# Editing a nanobody against a nucleotidyltransferase domain

The target is a polymerase beta nucleotidyltransferase domain-containing protein from Candidatus Wallbacteria.

Target sequence: MLSDSDRQVIIKCAKKYNVAMVILFGSAREVSDANDIDIGVKGLAPEHFFEFGWESCRDLSRPVDVIDLDDNCLFSRLAEKDGEVIYG

Starting nanobody, numbered sequentially along the chain: QVQLVESGGGLVQAGGSLRLSCAASGSISRIYGMGWYRQAPGKQREVVATSDIYGTTDYADSVKGRFTISRDNDKNTVDLQMNNLKPEDTADYYCRAFVARGDRIFSNYWGQGTQVTVSS

All structures and binding changes here are computed, reflecting how a model judges each variant's interface, and none is measured.

## 1. A100P

In the binder's CDR3 loop, A100 rests against the target's F50. What happens with proline there?

The predicted effect is large and positive, and A100P enters the reference, the best design so far. P100 touches the same F50, so new contacts do not explain the gain. Proline restricts the backbone and may hold the loop in a useful shape.

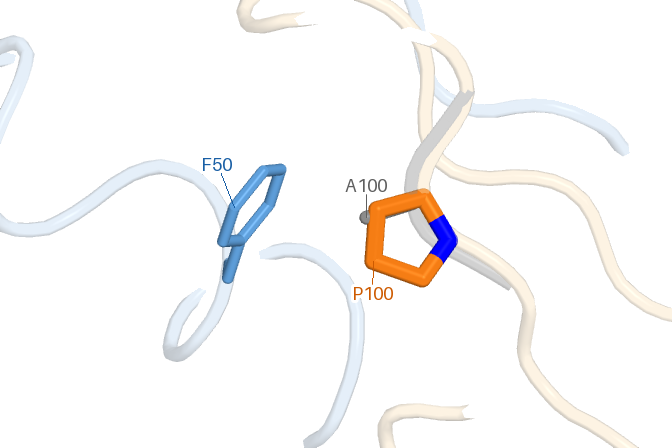
A100P beside the target's F50, with the old side chain gray, the new one orange and target residues blue. Each close-up shows one of several predicted models, with close polar atoms joined by dashes; the description keeps to bonds found in a majority of the models.

## 2. F106L

F106, also in CDR3, lies against the target's F49, F50, G53 and W54, and its backbone bonds to V66. Can leucine do that job?

The predicted effect is neutral, so the reference stays. L106 keeps F50, G53 and the backbone bond but lets go of F49 and W54. The binder's R104 now reaches the target's P46 and F49, perhaps compensating.

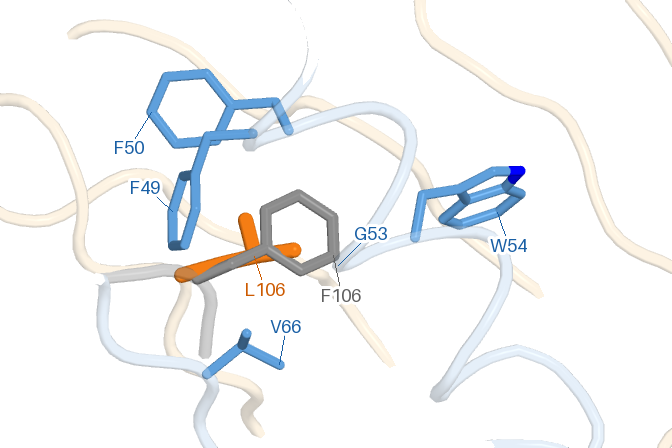
F106L with the target's F49, F50, G53, W54 and V66.

## 3. P100W and R104I

P100 touches the target's F50, while CDR3's R104 holds D68 through a salt bridge and a backbone hydrogen bond. How do two hydrophobic replacements fare?

They have a large negative predicted effect and are dropped. The pose shifts, with W100 moving to the target's F49 and I104 to D65. Losing the grip on D68 or the proline's stiffness could each be responsible.

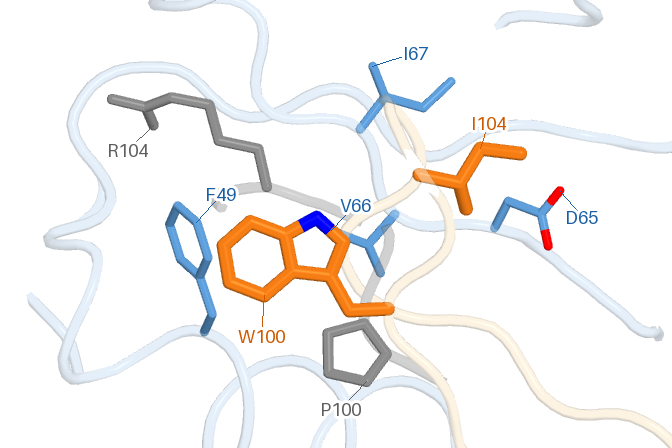
P100W and R104I with the target's F49, D65, V66 and I67, the old binder laid onto the new pose.

## 4. T50I and G102V

The binder's T50, in CDR2, sits against the target's W54 and R58, and G102 in CDR3 grazes F50. Does added bulk help?

Here the predicted effect is negative, and neither edit is kept. I50 retains both partners, while V102 finds no lasting contact. Branched valine may restrict a loop that glycine leaves free, though the isoleucine could also be at fault.

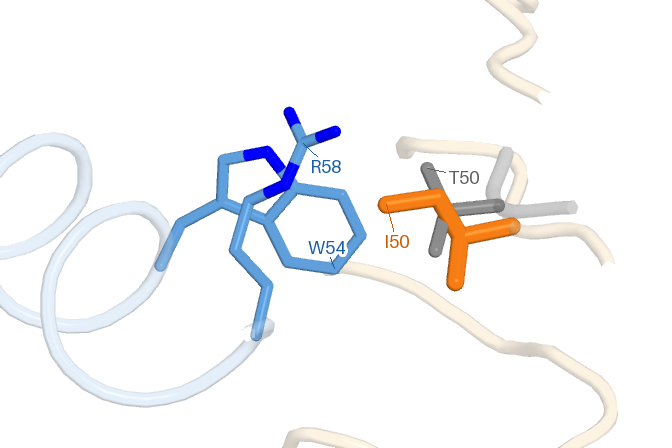
T50I with the target's W54 and R58.

## 5. F106Y

The binder's F106 nestles among the target's F49, F50, G53 and W54. Is there room for tyrosine's hydroxyl?

The predicted effect is strongly negative, so F106 stays. Y106 hydrogen-bonds to the target's backbone at V64 and V66 but leaves W54. Satisfying a polar group probably pulls the ring out of its hydrophobic seat.

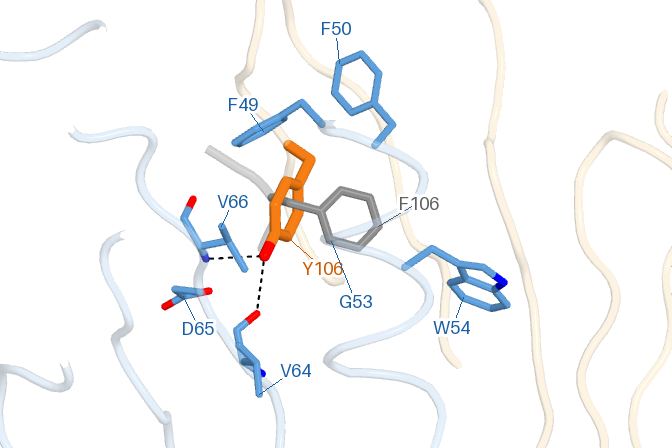
F106Y with the target's F49, F50, G53, W54 and V64 to V66.

## 6. T50V and N108G

The binder's T50 meets the target's W54 and R58. N108, in CDR3, touches P63 and bonds to the backbone of V64. What if both lose their polar groups?

The pair has a positive predicted effect and joins the reference. V50 keeps threonine's shape and partners, and may suit W54 better without the hydroxyl. G108 only skims the target's V64 and D65, but could let the backbone settle. Neither edit can be credited alone.

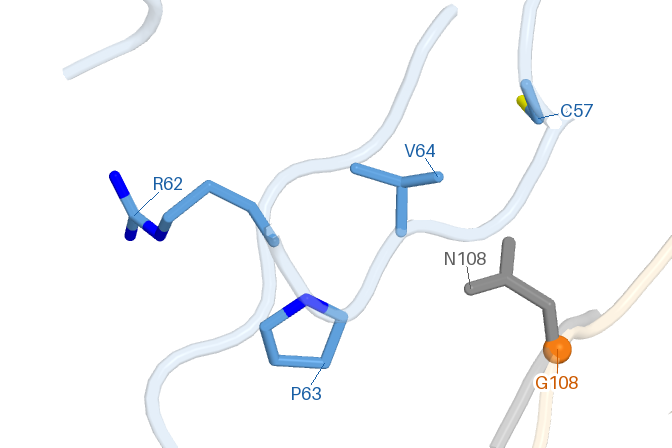
N108G with the target's C57, R62, P63 and V64.

## 7. Y32M and P100A

The binder's Y32, in CDR1, leans on the target's F50 and W54, and P100 also meets F50. Can methionine and alanine stand in?

A large negative predicted effect rules the pair out. The model cannot place the binder reliably, so there are no contacts to interpret. Undoing round 1 is a plausible cause, and losing the aromatic ring may add to it.

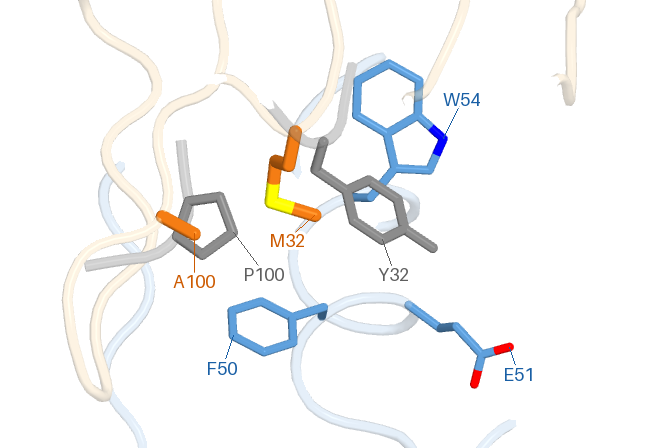
Y32M and P100A with the target's F50, E51 and W54.

## 8. F106L

F106 still contacts the target's F49, F50, G53 and W54. What does leucine do now that the binder carries V50 and G108?

This time the predicted effect is large and negative, and the reference is unchanged. L106 holds G53 and W54 but loses F49 and F50, while the binder's R104 leaves the target's D68 for D65. The smaller side chain seems to let the loop slip in this background.

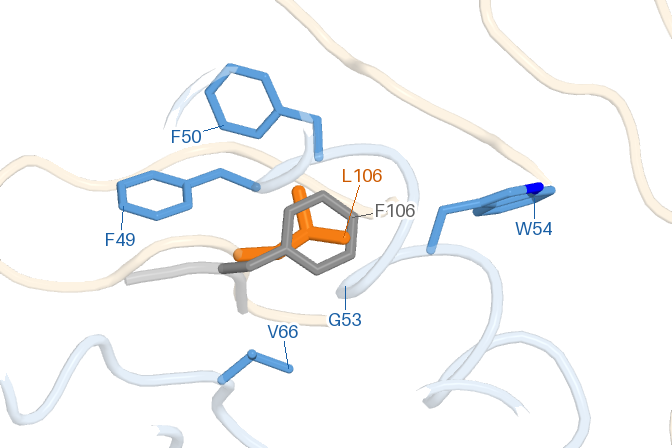
F106L with the target's F49, F50, G53, W54 and V66.

## 9. G102S and D103R

In CDR3, G102 brushes the target's F50, and D103 brushes F49 and F50. Do a hydroxyl and a reversed charge matter here?

The predicted effect is neutral, and the edits are set aside. Both new residues stay at the fringe, which may explain the tolerance, although the binder's R101 gains a salt bridge to the target's D65.

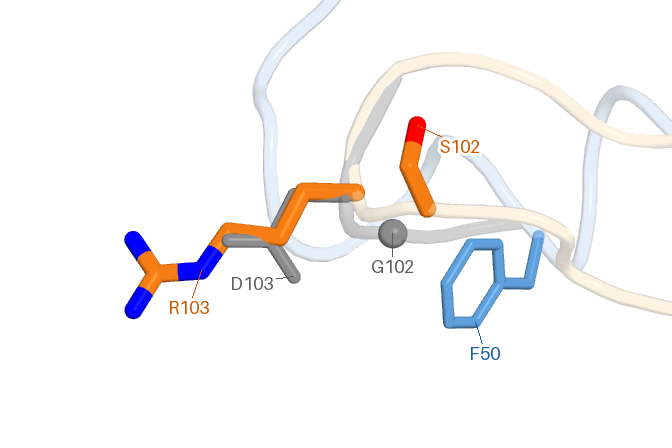
G102S and D103R near the target's F50.

## 10. R30S

R30, in CDR1, has no persistent contact with the target. Does its charge count anyway?

With a neutral predicted effect, the reference keeps R30. Serine makes no lasting contact either, so the position appears to lie outside this interface.

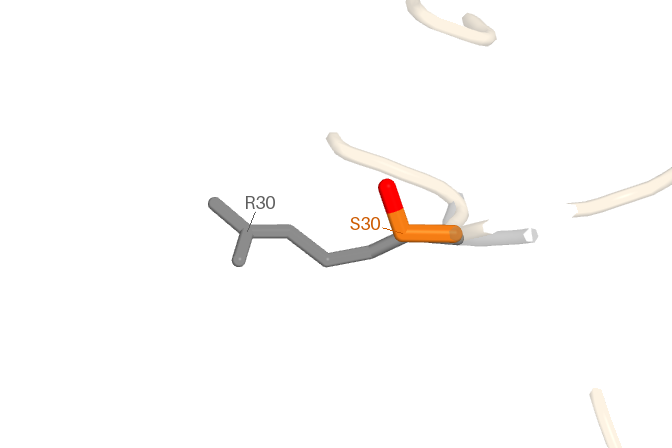
R30S, with no target residue close enough to draw.

## 11. F98L and F106L

CDR3's F98 covers the target's W54, C57 and R58, next to the patch that F106 occupies. Can both rings become leucine?

The predicted effect is heavily negative, and both rings stay. L98 reaches only W54, L106 loses W54, and the binder's R96 and S107 lose hydrogen bonds to the target. The helix may be too thinly covered, but F106L alone was already costly in round 8, so the share due to F98L is unclear.

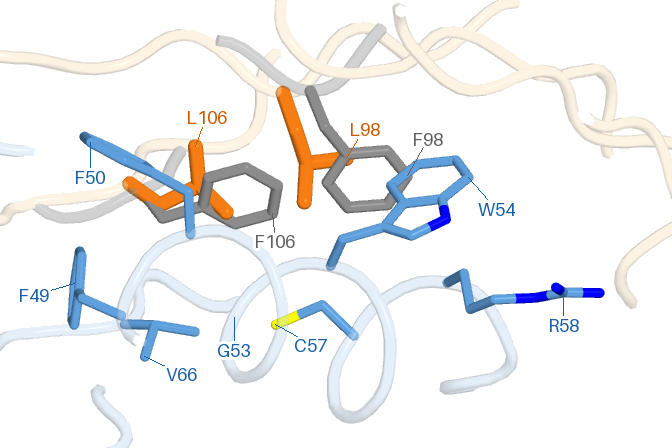
F98L and F106L with the target's F49, F50, G53, W54, C57, R58 and V66.

## 12. G102S and F106L

G102 lies at the edge of the target's F50, and F106 spans F49, F50, G53 and W54. What happens when serine and leucine arrive together?

The predicted effect is positive, and both edits enter the reference. L106 contacts F50 and G53, and S102 remains peripheral. The binder's R104 keeps the target's D68 and adds P46, while framework residues Y37 and V47 settle against the target's R58 and D59.

Only G102S separates this design from round 8. Serine may therefore favor a loop shape that accommodates leucine, since its own contacts explain little.

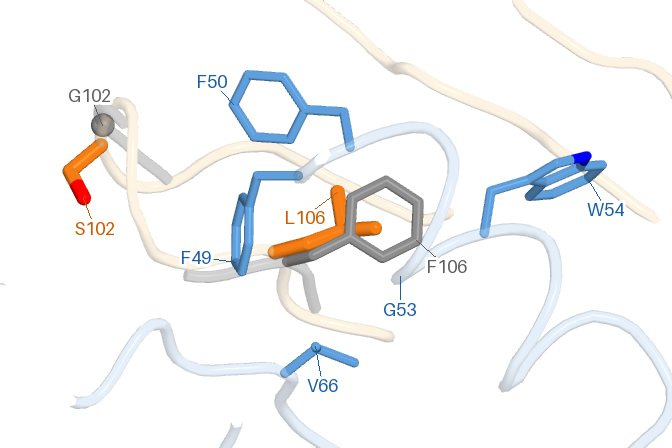
G102S and F106L with the target's F49, F50, G53, W54 and V66.

## 13. R104I

R104 lies along the target's P46, D68 and D71, with both a salt bridge and a backbone bond to D68. How does isoleucine fare on its own?

Its predicted effect is large and negative, so R104 remains. I104 moves to the target's D65 and I67, and the binder's I105 takes up a backbone bond with V66. Without its hold on D68, the loop apparently slides along the target's strand.

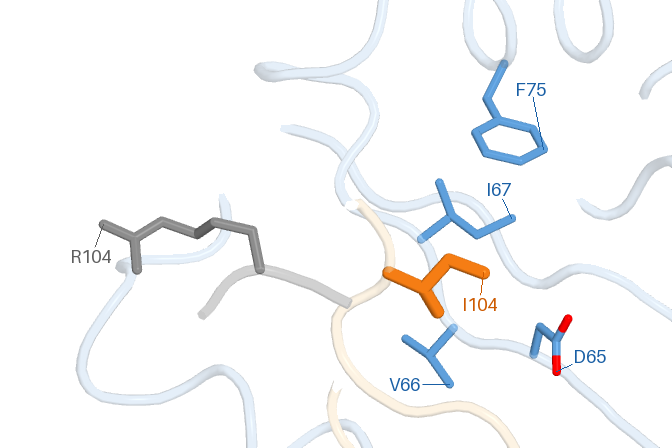
R104I with the target's D65, V66, I67 and F75, the old binder laid onto the new pose.

## 14. Y32M and R104E

The binder's Y32 contacts the target's F50 and W54, and R104 pairs with D68. What follows from removing the ring and reversing the charge?

The predicted effect comes out negative, and the pair is discarded. M32 loses W54. E104 keeps the backbone bond to D68 but forfeits the salt bridge and sits near the target's acidic D71. Repulsion and poorer packing may both contribute.

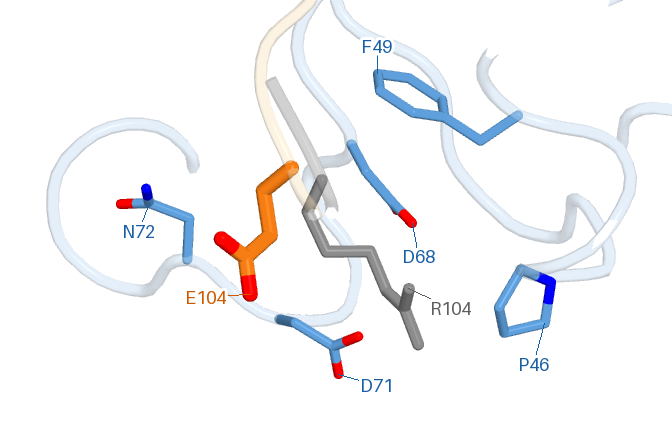
R104E with the target's P46, F49, D68, D71 and N72.

## 15. F98W and S107V

F98 rests on the target's W54, C57 and R58, and CDR3's S107 hydrogen-bonds to D65. Are larger hydrophobic side chains welcome?

Together they have a strongly negative predicted effect and are not kept. W98 retains the same partners, while V107 touches the target's S32 and D65 without the hydrogen bond. Putting a nonpolar group beside that carboxylate is probably costly, and tryptophan may also crowd the helix.

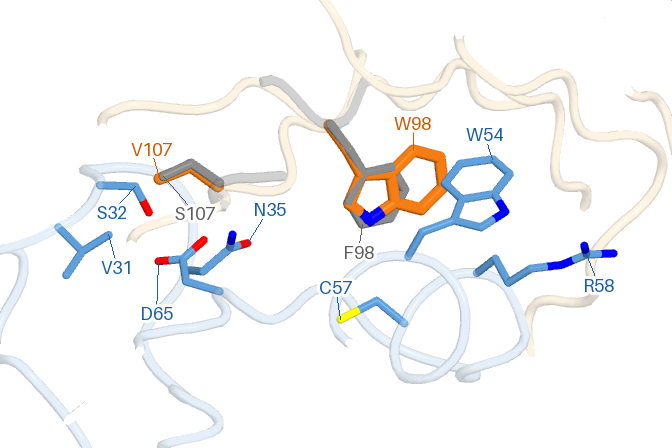
F98W and S107V with the target's V31, S32, N35, W54, C57, R58 and D65.

## 16. R104Y

R104 offers the target's D68 and D71 both length and positive charge. Can tyrosine substitute?

The predicted effect is negative, leaving the reference as it is. Y104 keeps the backbone bond and touches both aspartates, but cannot form a salt bridge. Staying in place may be why it costs less than isoleucine.

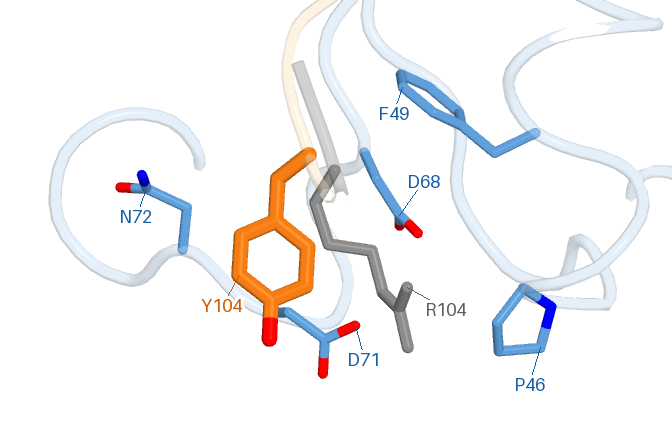
R104Y with the target's P46, F49, D68, D71 and N72.

## 17. D52L

The binder's D52, in CDR2, sits against the target's W54. Would leucine suit that ring?

The edit has a negative predicted effect and is dropped. L52 still touches W54, but the binder's V50 and F98 lose the target's R58. The bulkier side chain may nudge its neighbors off the helix.

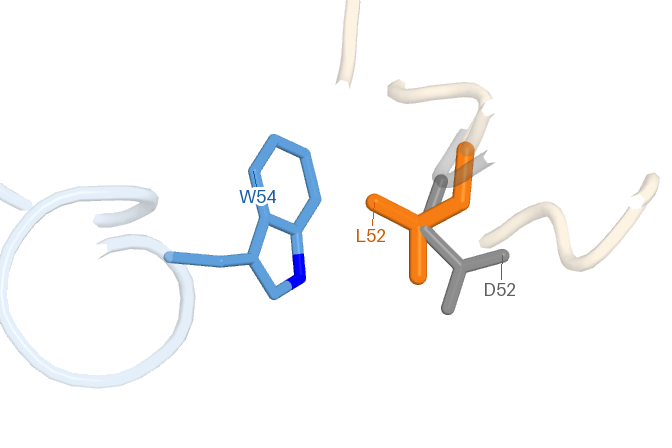
D52L beside the target's W54.

## The resulting design

The best design overall comes from round 12 and carries T50V, A100P, G102S, F106L and N108G. Its modelled interface is confident, and its predicted binding is far better than the start's.

Final sequence: QVQLVESGGGLVQAGGSLRLSCAASGSISRIYGMGWYRQAPGKQREVVAVSDIYGTTDYADSVKGRFTISRDNDKNTVDLQMNNLKPEDTADYYCRAFVPRSDRILSGYWGQGTQVTVSS

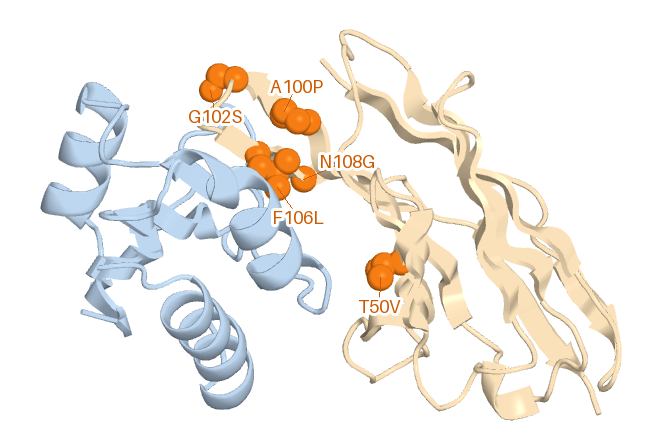
The final complex, with the target pale blue, the binder pale orange and the changed side chains as orange spheres.

## What this target wants

Along the target's helix from F50 to R58, the predictions favor close, mostly hydrophobic cover from the binder's Y32, V50, F98 and P100. Proline at 100 is the clearest single gain. Binder position 52 prefers aspartate to leucine, and the binder's D58 pairs with the target's R58.

Along the target's strand, they favor CDR3 backbone bonds to V64, V66 and D68. Arginine at binder position 104 suits the acidic D68 and D71, I105 covers the target's I67 and F75, and S107 supplies a hydroxyl to D65. Glycine at 108 is favored in company with V50. Position 106 wants a nonpolar side chain, with leucine giving a gain only alongside S102.

The predictions argue against tyrosine at 106 and against isoleucine, tyrosine or glutamate at 104. Replacing Y32, F98 or S107 also looks risky, though those edits, like the glutamate, were only tried in pairs.